Designing a minibinder against SirA

A loop cysteine, followed by a proline at the entrance to a helix, marks this site on the SirA protein from Alphaproteobacteria.

Target sequence: MFQNFTSDFFIDITDDVCPMTFVKTKLLIEKMKSGQIIEIRLCGREPLDNVPRNLKEHGHELLCLERERGSLMPYGVHRLVVKKN

Starting binder, 93 residues: NNHLNKPQYDIAREAEALIEFILDQAARAGAHDLKRIFREMLRELKKDPLGSARKLRKKAEKYLKVARKRGLPSVERGIRQLIKVLKELEAQQ

The predicted pose of the binder on its target:
Amino acid sequence: MFQNFTSDFFIDITDDVCPMTFVKTKLLIEKMKSGQIIEIRLCGREPLDNVPRNLKEHGHELLCLERERGSLMPYGVHRLVVKKN
Amino acid sequence: NNHLNKPQYDIAREAEALIEFILDQAARAGAHDLKRIFREMLRELKKDPLGSARKLRKKAEKYLKVARKRGLPSVERGIRQLIKVLKELEAQQ
């Protein structure tokens, strides 16, 4: 299922591993203003567990987390869309 | 410390983010003593990034061994990366 969001920022961390997936995402979000939206392209068991959880725990709003169209693996590429609170 | 140039500031912020990752993984592992220690380290780093870098690196090296002994691989990876970043911060002086 595809959800359409207009994002203010985009980051692709599919080539990164934890903890750098978390670090890069956090540092970019730190530069955003409240209410702005980021789209994050990520994959892998650890990033898919750690990144959405940490963003939610820091009070940001998870708008969606969905597998990218054409991705066949359970921990394959996903889109995560987050609104900074 | 607001006297940092841009590369030093970016490195210090990276170290802070790594400590936050370590705090999350320590909490998930129920390692509350490690959580308390790294929270204290975060406060010290924020207060004086350059002045604390060497002390915090040595402390991180101590607790790398603790995380390894306890079998906490995600905490260990976080600490290992933190040590690298703190060494970079030290080298900026």

The binder's first helix lies across the target's Cys18, Pro19, Phe22 and Val23, with salt bridges to target Lys26, Glu30 and Arg53. Its fourth helix reaches target Pro19, Met20 and Glu46. Every structure and outcome here reflects a model's prediction of the interface, not a laboratory measurement. Each trial is built on and compared with the best design so far, and only improvements are carried forward.

1. Problem: What does R28L, in the binder's first helix, do? Solution: Predicted affinity holds steady. Binder Arg28 rests against the similarly charged target Arg53, whereas leucine only grazes it. Relief from repulsion may be offset by lost packing.

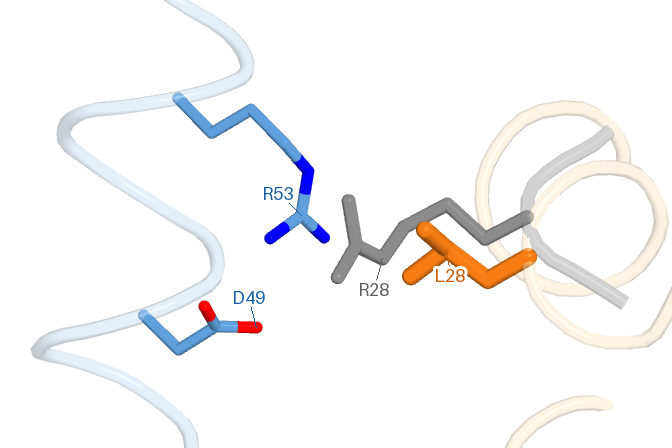
R28L near target Asp49 and Arg53, with the old side chain gray, the new one orange and target residues blue. Here and below, any dashes link polar atoms that lie close in one sampled model; the text counts only contacts that most of the models share.

2. Problem: How does D24W + R28Y, on the same helix, fare? Solution: Computed binding stays level. Binder Trp24 gives up aspartate's salt bridge to target Arg53 but covers target Asn50, Arg53 and Asn54. Both new side chains hydrogen-bond to target Glu57, perhaps compensating for the lost bridge.

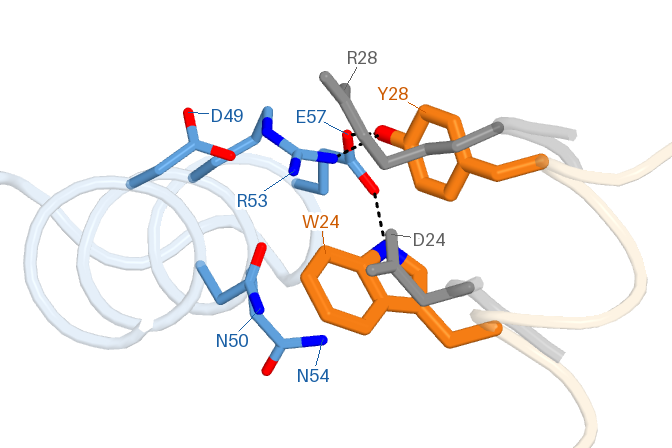
D24W + R28Y beside target Asn50, Arg53, Asn54 and Glu57.

3. Problem: What follows from R13M + E14D, earlier in that helix? Solution: Predicted affinity falls. Binder Met13 leans on target Leu27 in place of arginine's salt bridge to target Glu30, while position 14 stays marginal. The lost charge pair is a plausible cause, though neither substitution is isolated.

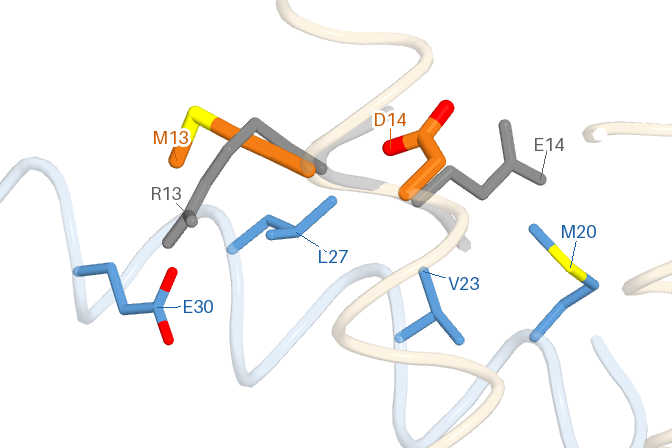
R13M + E14D near target Val23, Leu27 and Glu30.

4. Problem: Does K35E, in the second helix, matter? Solution: Computed binding is essentially unchanged. Neither side chain keeps contact with the target, which probably explains why reversing the charge is tolerated.

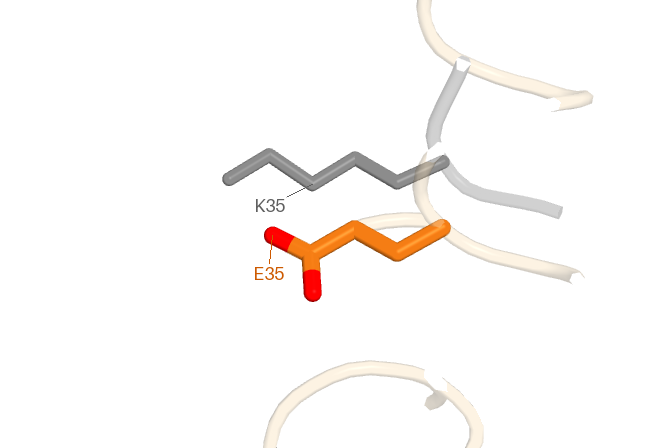
K35E, with no target residue near enough to draw.

5. Problem: What happens with A17V, in the first helix? Solution: It matches the starting design in silico. Valine keeps alanine's contacts with target Val23 and Lys26 and adds target Phe22. However, binder Glu20 stops packing against Phe22 and Lys26, possibly cancelling the gain.

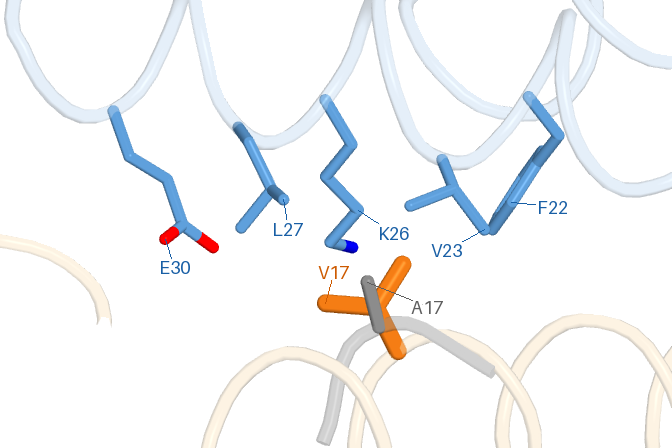
A17V among target Phe22, Val23, Lys26 and Leu27.

6. Problem: How does N5S + L18H + Q81Y compare? Solution: Predicted affinity hardly moves. Binder His18 retains leucine's contacts with target Pro19 and Val23, and Tyr81, in the binder's fourth helix, retains glutamine's with target Pro19 and Met20. Binder position 5, in a loop, stays out of the interface.

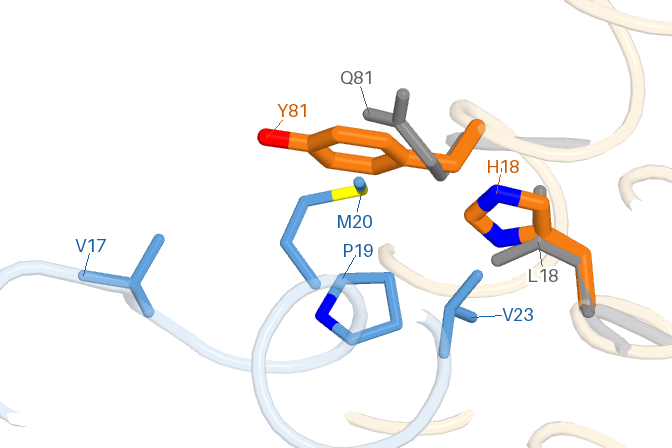
L18H + Q81Y beside target Pro19, Met20 and Val23.

7. Problem: What about L18Y + S74R + Q81L? Solution: Computed binding goes down sharply. Binder Tyr18 still meets target Pro19 and Val23. On the binder's fourth helix, Arg74 gains a salt bridge to target Glu46, while Leu81 loses target Met20. These modest changes do not explain so large a drop.

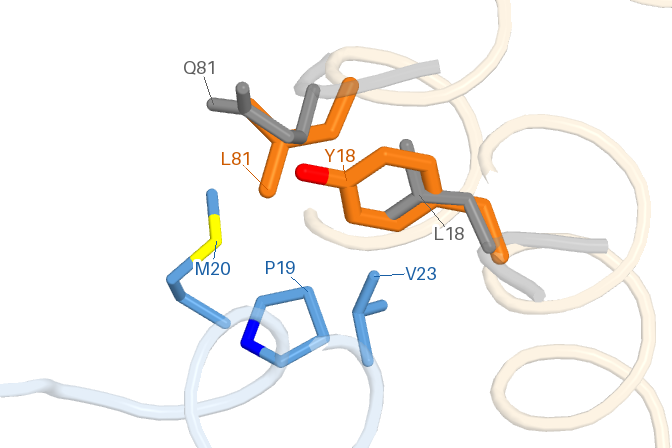
L18Y + Q81L beside target Pro19, Met20 and Val23.

8. Problem: What does A17G + E20R + R28W do in the first helix? Solution: The design is predicted to bind far more weakly. Binder Gly17 scarcely reaches target Val23, Arg20 forfeits glutamate's salt bridge to target Lys26, and Trp28 finds no lasting partner. The binder shifts, and its Phe21 leaves target Cys18 and Phe22. Glycine's flexibility and a positive charge facing lysine may both contribute.

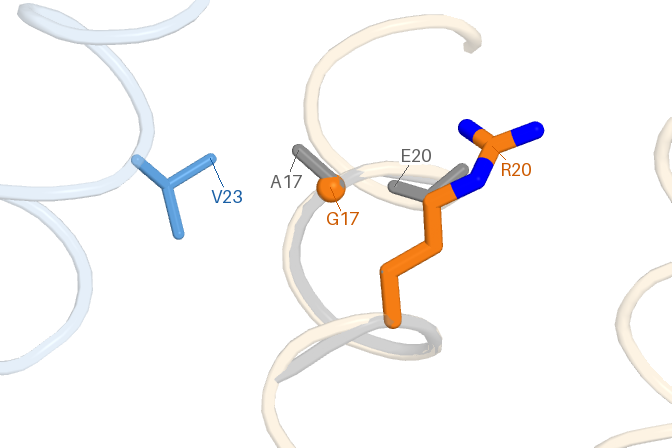
A17G + E20R near target Val23, with the old binder laid onto the new pose.

9. Problem: How does R13Y + D24W + R77N fare? Solution: It underperforms in silico. Binder Arg13, Asp24 and fourth-helix Arg77 surrender their salt bridges to target Glu30, Arg53 and Glu46, respectively. Of the replacements, only Trp24 packs well. It is tolerated in trial 2, so suspicion falls on the other substitutions.

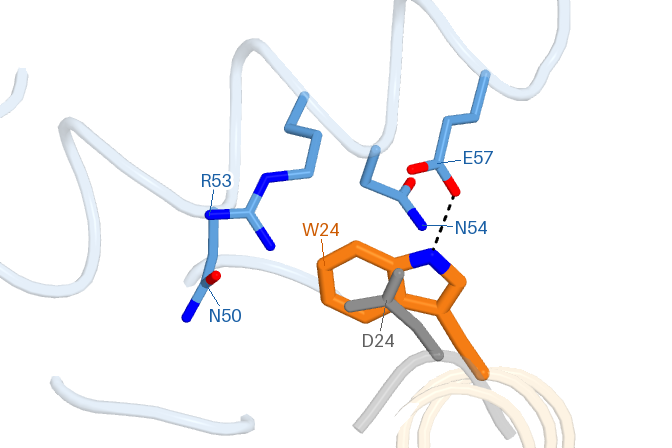
D24W against target Asn50, Arg53, Asn54 and Glu57.

10. Problem: What comes of A17V + L18T + R28L? Solution: Predicted affinity rises, making this the best design so far. Binder Val17 extends alanine's reach to target Phe22 and Leu27, Thr18 largely withdraws from target Pro19 and Val23, and Leu28 lies against target Arg53 without repulsion. Binder Glu14 also settles onto Leu27. A17V and R28L are each neutral alone, so the gain may come from threonine or from the combination.

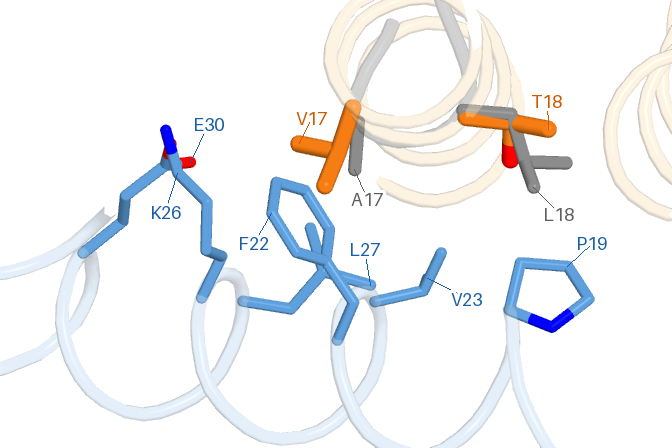
A17V + L18T near target Pro19, Phe22, Val23 and Leu27.

11. Problem: Does P7K, early in the first helix, matter? Solution: The design is predicted to bind more tightly, and the substitution is kept. Neither residue holds a target contact, so the interface offers no explanation. Removing proline might steady the helix.

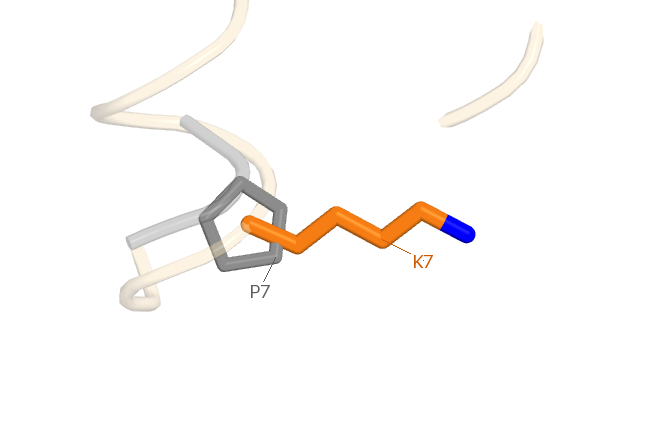
P7K, with no target residue near enough to draw.

12. Problem: What is the effect of E20D + F21Y? Solution: Computed binding stays about the same. The shorter binder Asp20 loses the salt bridge to target Lys26, suggesting that this pair is dispensable. Binder Tyr21, aromatic like phenylalanine, still covers target Cys18, Pro19 and Phe22.

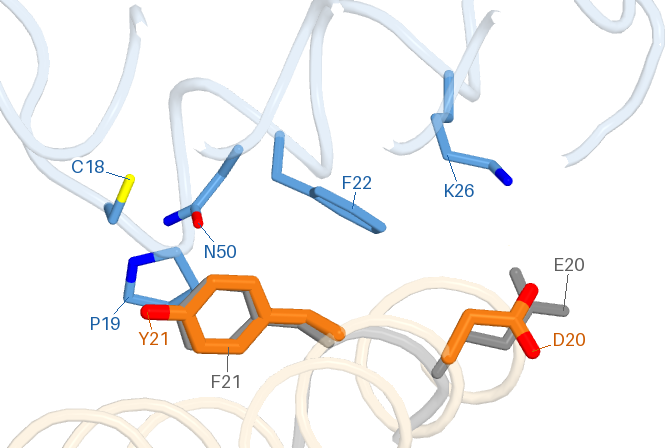
E20D + F21Y beside target Cys18, Pro19, Phe22 and Lys26.

13. Problem: How does E14G + T18N + R77Q compare? Solution: It is predicted to destabilize the complex. Binder Gly14 loses glutamate's packing against target Leu27, and position 18 remains peripheral. Binder Gln77 touches target Cys18 but lacks arginine's hydrogen bond to that backbone and its salt bridge to target Glu46. Glycine may also loosen the helix, but no single cause is isolated.

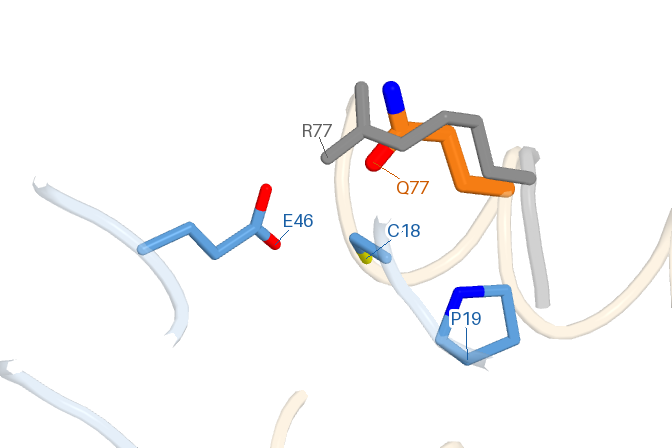
R77Q near target Cys18, Pro19 and Glu46.

14. Problem: What follows from A26L + R77K? Solution: Computed binding goes up, and both substitutions are carried forward. Binder position 26, in the first helix, has no lasting target contact before or after. Binder Lys77 rests on target Cys18, giving up arginine's hydrogen bond and salt bridge, and binder Glu20 loses its bridge to target Lys26. The contacts leave the improvement unexplained.

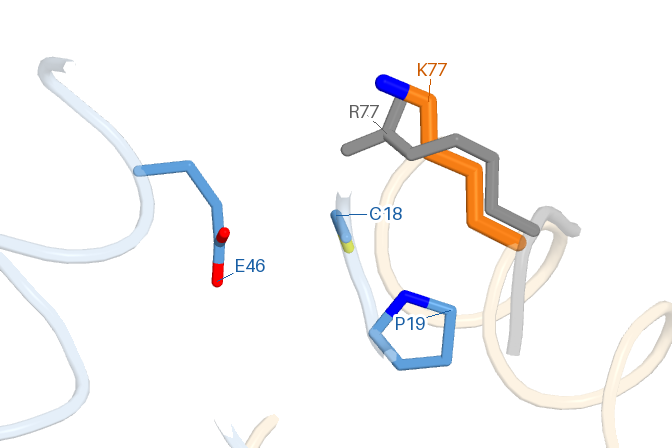
R77K near target Cys18, Pro19 and Glu46.

15. Problem: What happens with L28R + K77R? Solution: Predicted affinity falls. Binder Arg77 recovers its bonds to target Cys18 and Glu46, and binder Glu20 its bridge to target Lys26. Binder Arg28 pairs with target Asp49 but, unlike leucine, puts positive charge beside target Arg53. That repulsion may contribute, although removing it alone makes little difference in trial 1.

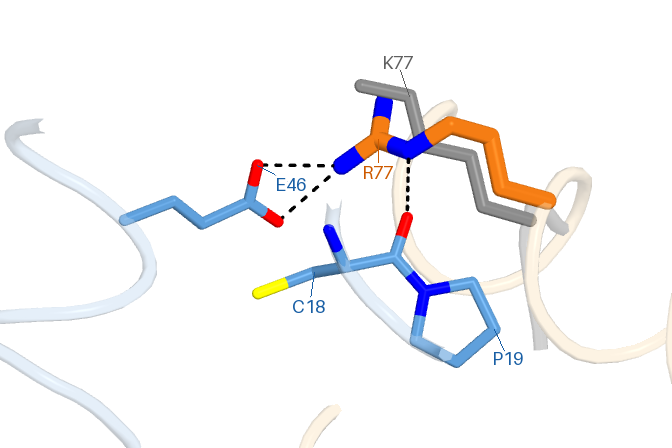
K77R near target Cys18, Pro19 and Glu46.

16. Problem: What does N5T, in the binder's opening loop, do? Solution: The design performs about equally in silico. Neither asparagine nor threonine engages the target.

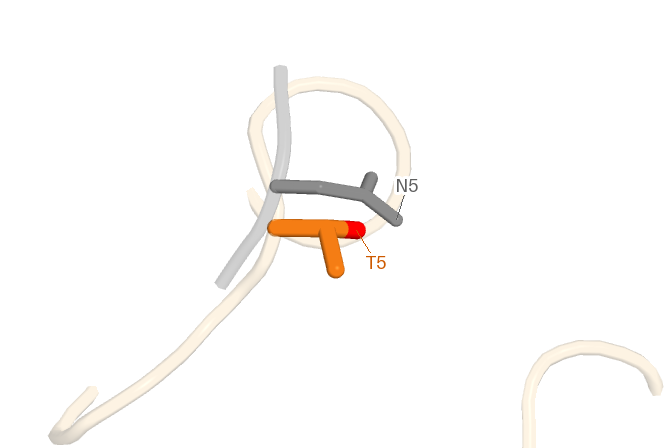
N5T, with no target residue near enough to draw.

The overall best design comes from trial 14. It carries P7K + A17V + L18T + A26L + R28L + R77K, has a confidently modelled interface, and is predicted to bind far more tightly than the start.

Final sequence: NNHLNKKQYDIAREAEVTIEFILDQLALAGAHDLKRIFREMLRELKKDPLGSARKLRKKAEKYLKVARKRGLPSVEKGIRQLIKVLKELEAQQ

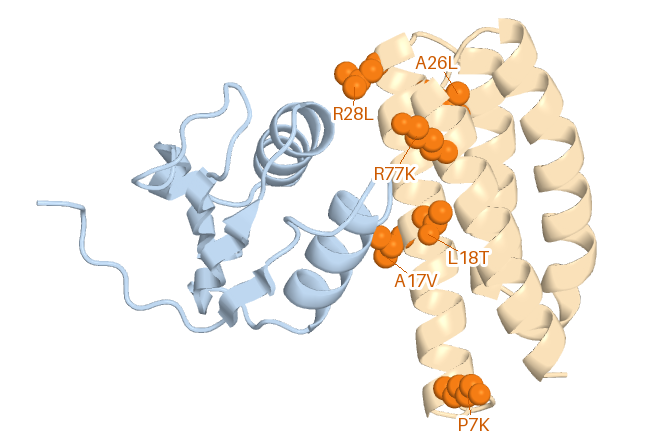
The final complex, with the target pale blue, the binder pale orange and side chains that differ from the start as orange spheres.

The predictions favor a nonpolar center on the binder's first helix: valine at 17 against target Phe22, Val23, Lys26 and Leu27, and an aromatic ring at 21 over target Cys18, Pro19 and Phe22. On one flank, binder Arg13 pairs with target Glu30, and binder Glu14 reaches target Leu27. On the other, binder Asp24 and Leu28 meet target Arg53 with a negative and a neutral side chain, while binder Gln25 hydrogen-bonds to target Asn50. From the fourth helix, the long polar side chains of Lys77 and Gln81 cover target Cys18, Pro19 and Met20.

The predictions disfavor combinations that remove binder Arg13, put glycine at 14 or 17, or place arginine at 20 or 28, near positive target residues. They also disfavor L18Y + S74R + Q81L. Each warning rests on grouped substitutions, and extra salt bridges are no guarantee of higher predicted affinity.